# Shaping a nanobody against the helices of Cmr5

A helical glutamate lay at the heart of the modelled binding site, surrounded by an isoleucine, an arginine and a phenylalanine from the nanobody. It belonged to the target, the CRISPR type III-B/RAMP module-associated protein Cmr5 from Meiothermus taiwanensis. All structures and binding outcomes here were computed, not measured in the lab.

Target sequence: MPQTRSQKDMKRALELVSSLEQADPELRRIYGGLCHSFPVMVLQSGLCQAVAFSADKASGEGPRARAHQKLLEHLGAILEVEGDLLAYLHEAPTTAYMHHTRRVLGAWVYFKRFARSVLKVEAGGDDEGR

Starting nanobody: QVQLVESGGGLVQAGGSLRLSCAASGSTSSINIIGWYRQAPGKQRELVAVILPSGFREYADSVEGRSTISSDNAKNTVYLQLSSLKPEDTAVYYCNARRQNPRFPTRFDEYWGQGTQVTVSS

Numbering runs sequentially along each chain and follows no antibody scheme. Residues belong to the nanobody unless marked as the target's. Each trial was built on, and compared with, the best design so far, called the parent.

## The binding loops around target Glu15 and Leu16

For the Ile33Met and Phe108Thr variant, predicted binding deteriorated sharply. In the parent, Ile33 in CDR1 rested against target Leu14 and Glu15, and Phe108 in CDR3 covered the same glutamate. The variant could not be placed reliably. A flexible methionine or a small threonine may have fitted this surface poorly, but the trial did not separate them.

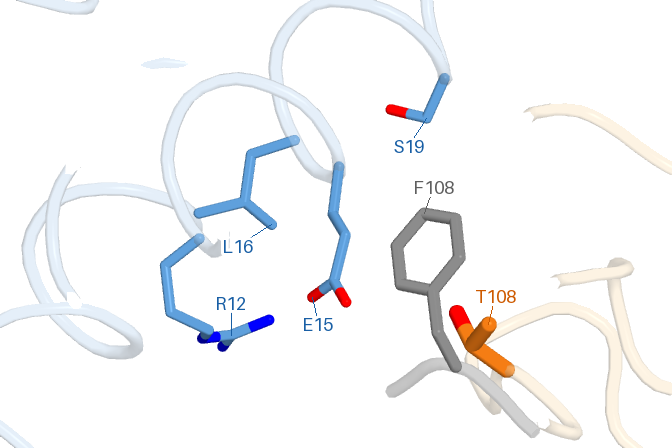
Phe108Thr overlaid on the parent's pose, with the old side chain gray, the new one orange, and target Arg12, Glu15, Leu16 and Ser19 blue. Throughout, dashed lines are the polar contacts of just the one model drawn; some don't hold up in repeat predictions, and the text doesn't count them.

With the parent as the baseline, Glu58Trp and Thr106Phe greatly lowered predicted affinity. Glu58 in CDR2 had formed a salt bridge with target Arg113. Thr106 in CDR3 had made a backbone hydrogen bond to target Arg12 and nestled against target Leu16, Glu73 and Ala77. No dependable binding mode emerged, perhaps because one or both aromatic rings lacked room.

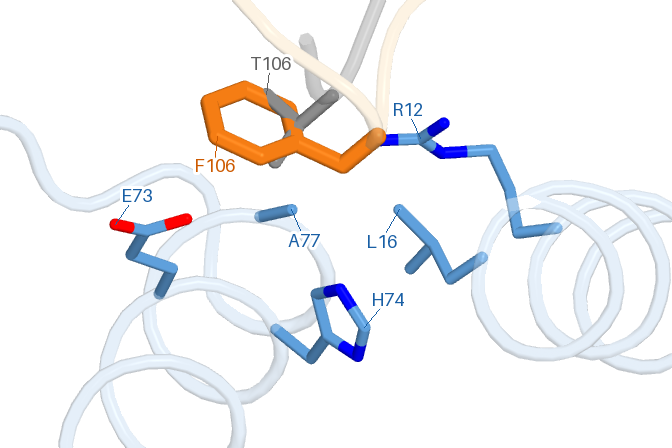
Thr106Phe overlaid on the parent's pose, beside target Arg12, Leu16, Glu73, His74 and Ala77.

Following Asn32Lys and Thr106Val, the complex was predicted to be more stable. Asn32 in CDR1 had lacked a steady partner, whereas lysine brushed target Ser18. Val106 kept the backbone hydrogen bond and the packing on target Leu16 and Glu73, though not on Ala77. Valine resembles threonine with a methyl replacing the hydroxyl, which plausibly suited the neighbouring leucine. Either change could have supplied the gain, and both entered the new parent.

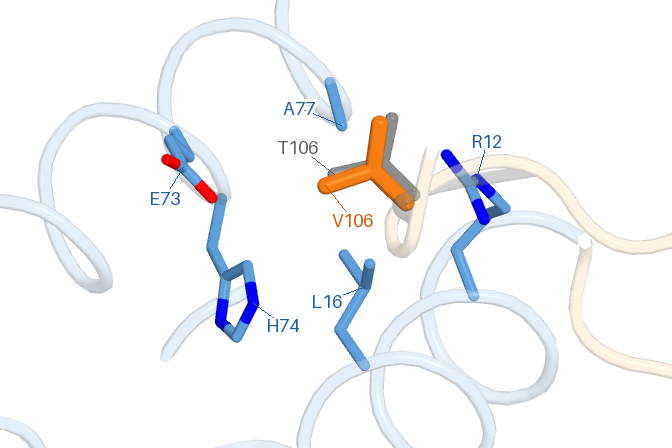
Thr106Val beside target Arg12, Leu16, Glu73, His74 and Ala77.

Grafting Arg98Pro and Pro105Val onto the parent loosened its modelled grip severely. In CDR3, Arg98 had formed a salt bridge with target Glu15 and lain against target Lys11 despite their like charges, while Pro105 had only grazed target Lys70. The variant's position was uncertain. Losing the charge pair could explain this, as could reshaping the loop by adding one proline and removing another.

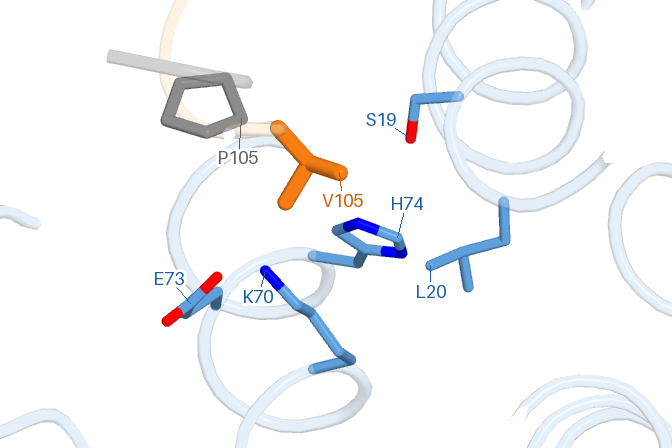
Pro105Val near target Ser19, Leu20, Lys70, Glu73 and His74.

## Polar contacts at target Arg113, Glu21 and Lys11

Pro53Ile with Glu58Asn was expected to weaken the complex greatly. Pro53 in CDR2 had lightly touched target Glu21 and Gln22, and Glu58 had paired with target Arg113. The changes removed a backbone restraint and a charge, but without a trustworthy structure, the contacts did not reveal whether either loss mattered.

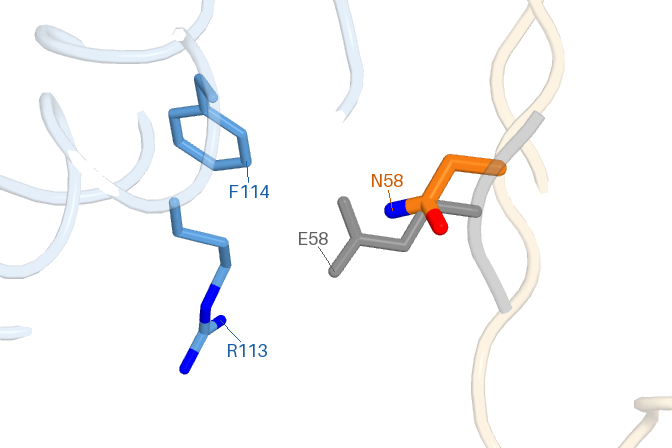
Glu58Asn near target Arg113 and Phe114.

With Ser54Thr and Glu110Asp in place, predicted binding fell steeply. Ser54 in CDR2 had hydrogen-bonded to target Glu21 and packed against it, while Glu110 in CDR3 had formed a salt bridge with target Lys11. The variant found no convincing orientation. Even conservative changes alter geometry: threonine's extra methyl may have crowded its partner, or the shorter aspartate may have fallen out of reach.

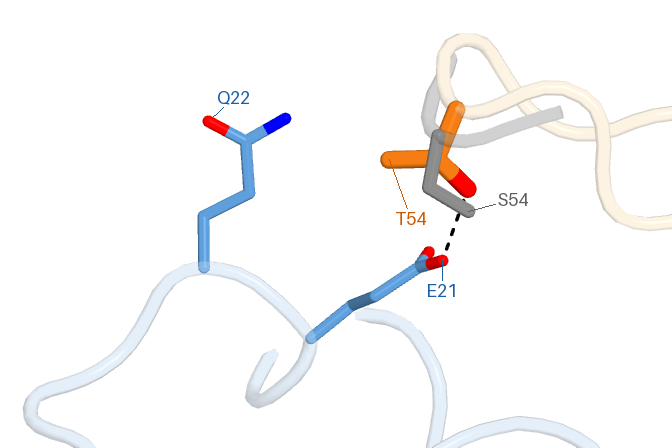
Ser54Thr beside target Glu21 and Gln22.

For the Glu58Trp and Val106Gln variant, computed binding worsened drastically. The parent's salt bridge to target Arg113 and its packing on target Leu16 and Glu73 gave way to an unresolved interface. Glutamine, like phenylalanine earlier, may have been too large for position 106. Both trials also carried Trp58, however, so the tryptophan alone could have been responsible.

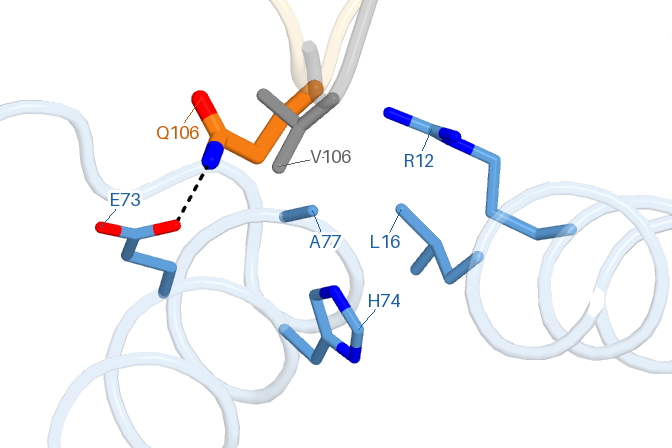
Val106Gln among target Arg12, Leu16, Glu73, His74 and Ala77.

## CDR2 on the hydrophobic patch and its rim

Relative to the parent, Val50Trp and Phe56Ser lowered predicted affinity by a wide margin. Val50 had only skimmed target Leu14, whereas tryptophan packed against both Leu14 and Phe114 of the target. Phe56 had covered target Ser117 and Val118, but serine merely grazed target Glu21. Elsewhere, Ile33 gained packing on target Ser18 and Glu58 a hydrogen bond to target Ser117, while Val106 lost its packing on target Glu73. The new contacts may not have repaid the loss of the phenyl ring, or the tryptophan may have shifted the whole fit.

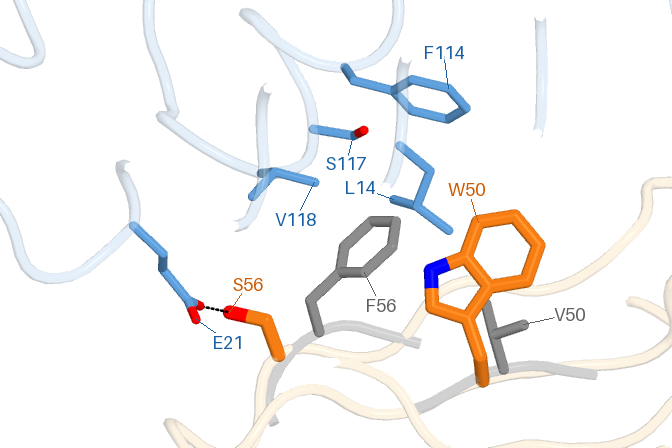
Phe56Ser and Val50Trp with target Leu14, Glu21, Phe114, Ser117 and Val118.

Following Ser54Leu, the modelled complex was far less stable. Serine had offered a hydrogen bond to target Glu21, which leucine's side chain cannot make, and no reliable arrangement replaced it. Together with the earlier threonine variant, this suggested a need for both a hydroxyl and a small size.

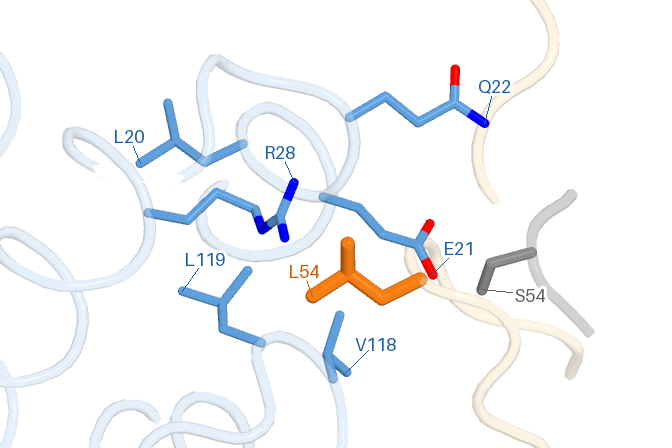
Ser54Leu overlaid on the parent's pose, near target Leu20, Glu21, Gln22, Arg28, Val118 and Leu119.

## CDR1 and CDR3 along the Glu15 helix

Introducing Phe108Leu into the parent greatly loosened its predicted grip. The ring had lain against target Glu15, and the leucine variant had no clear placement. Since leucine is also hydrophobic, the position probably depended on the broad, flat shape of phenylalanine.

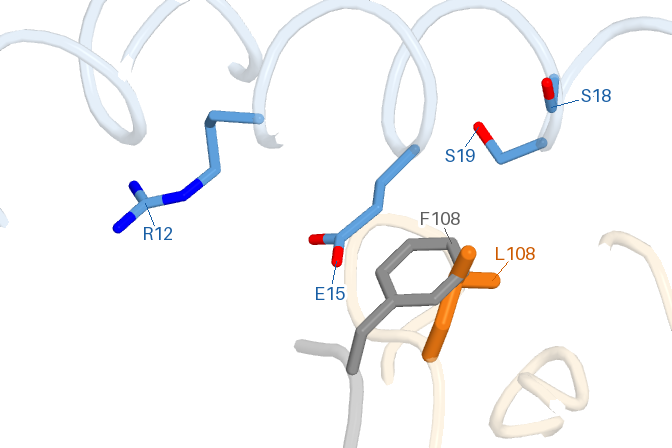
Phe108Leu beside target Arg12, Glu15, Ser18 and Ser19.

Ile33Thr was expected to weaken the complex severely. Isoleucine had packed on target Leu14 and Glu15, while the variant's contacts could not be established. Threonine keeps the branching but is shorter and more polar, and the earlier methionine was nonpolar but unbranched. The site seemed to favor isoleucine's combination of shape and hydrophobicity.

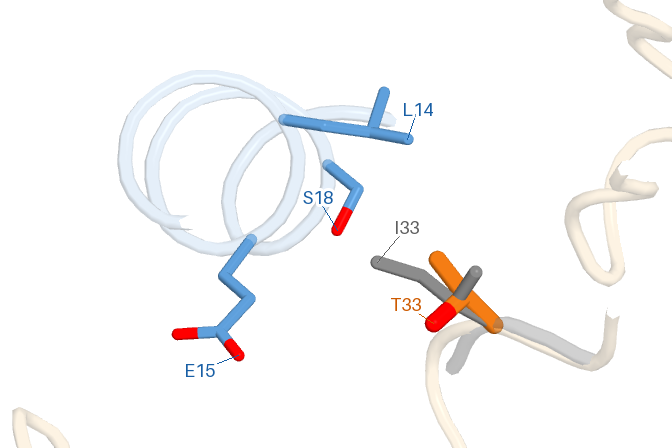
Ile33Thr overlaid on the parent's pose, against target Leu14, Glu15 and Ser18.

With Ile34Met in place, predicted binding rose. Neither side chain at this CDR1 position made steady contact with the target, but Arg98 gained a hydrogen bond to the backbone of target Lys11. Methionine may have adjusted the nanobody's internal packing and thereby repositioned a contact residue. This variant became the parent.

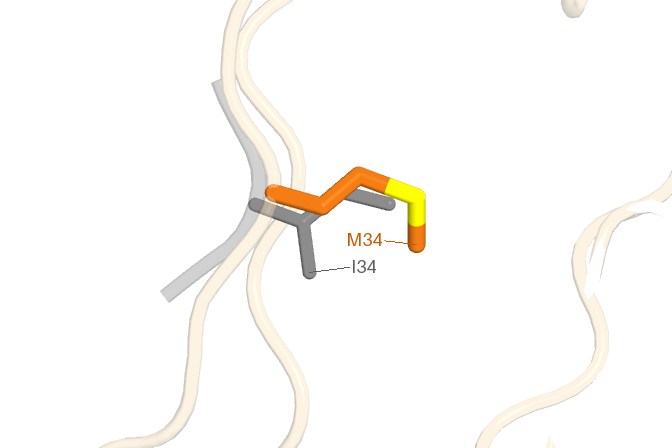
Ile34Met, with no target residue close enough to be drawn.

## The loop flanks and the central helix

Compared with that parent, Pro53Arg and Glu58Leu raised predicted affinity. Position 53 lost its light contact with target Glu21 and Gln22, and position 58 exchanged the salt bridge to target Arg113 for a glancing touch on target Phe114. Ser54 also stopped packing on target Glu21, although their hydrogen bond remained. These contacts did not explain the gain, but they showed that the proline and the salt bridge were dispensable in this combination. Both changes were carried forward.

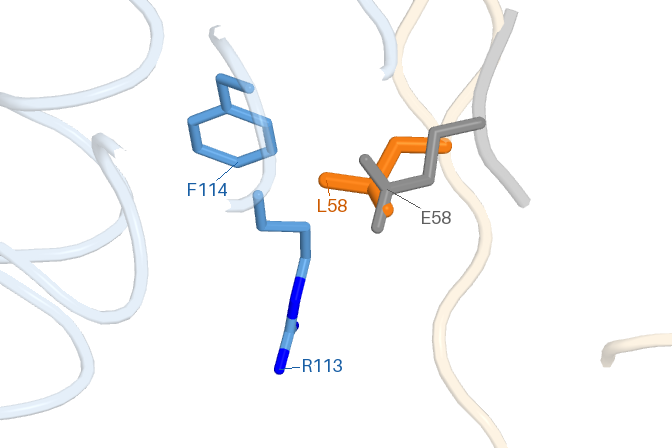
Glu58Leu near target Arg113 and Phe114.

After Thr28Val and Arg57Glu, the modelled complex was about equally stable. Neither position, in CDR1 and CDR2 respectively, engaged the target steadily before or after, which probably explained why even a charge reversal mattered so little. The parent was retained.

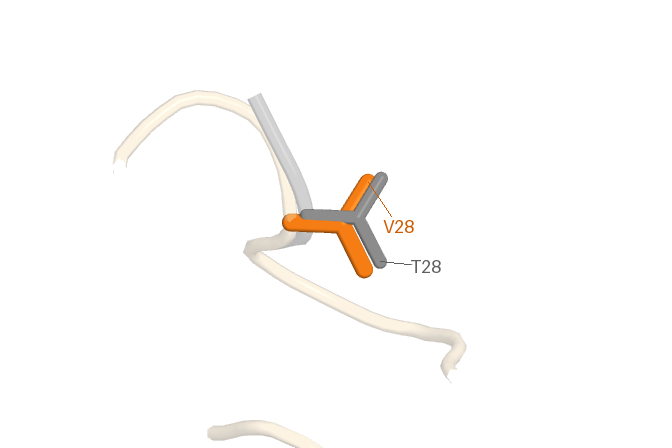
Thr28Val, with no target residue near enough to be shown.

Grafting Gln100Asn and Phe108Asn onto the parent loosened its computed grip drastically. Gln100 in CDR3 had just reached target Ser19, and Phe108 had still covered target Glu15. The variant could not be positioned with confidence. Loss of the ring was the likelier cause, given the result for Phe108Leu alone, although Gln100Asn may have contributed.

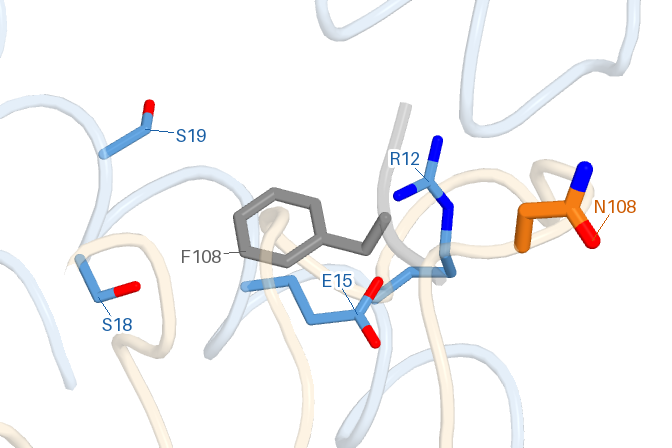
Phe108Asn overlaid on the parent's pose, beside target Arg12, Glu15, Ser18 and Ser19.

## The whole interface

The best design carried Asn32Lys, Ile34Met, Pro53Arg, Glu58Leu and Thr106Val. Its predicted binding was far better than that of the starting nanobody, and its interface was modelled with confidence.

Final nanobody: QVQLVESGGGLVQAGGSLRLSCAASGSTSSIKIMGWYRQAPGKQRELVAVILRSGFRLYADSVEGRSTISSDNAKNTVYLQLSSLKPEDTAVYYCNARRQNPRFPVRFDEYWGQGTQVTVSS

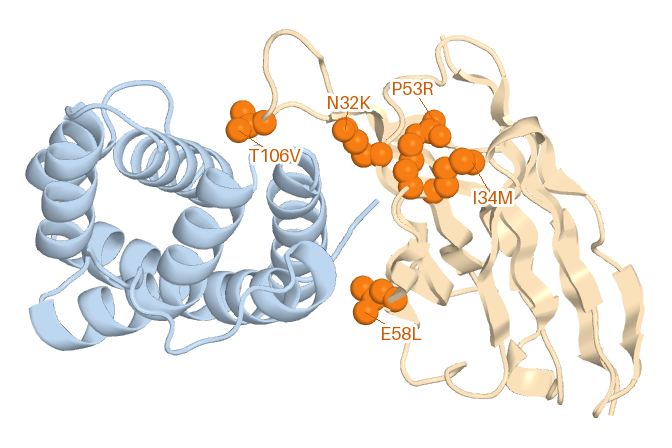
The final complex, with the target pale blue, the nanobody pale orange and the side chains that differ from the start as orange spheres.

The predictions favored preserving the core contacts while adjusting their surroundings. That core comprised a branched, hydrophobic Ile33 on target Leu14 and Glu15, an aromatic Phe108 on target Glu15, and a small Ser54 hydrogen-bonded to target Glu21. Single changes supported all three. Paired changes gave less direct support for a positive Arg98 opposite target Glu15, a long acidic Glu110 opposite target Lys11, an aromatic Phe56 on target Ser117 and Val118, and a compact Val106 on target Leu16. Leu52 packed on target Leu14, Ser18, Glu21 and Val118, and framework Arg45 on target Met1, but neither was varied.

Around that core, the predictions favored methionine at 34, lysine at 32 alongside valine at 106, and arginine at 53 alongside leucine at 58. They argued against shrinking the aromatic contacts, making position 33 polar, enlarging position 54 or disturbing the salt bridges to target Lys11 and Glu15. Combinations with tryptophan at 58 and a larger side chain at 106 were also disfavored.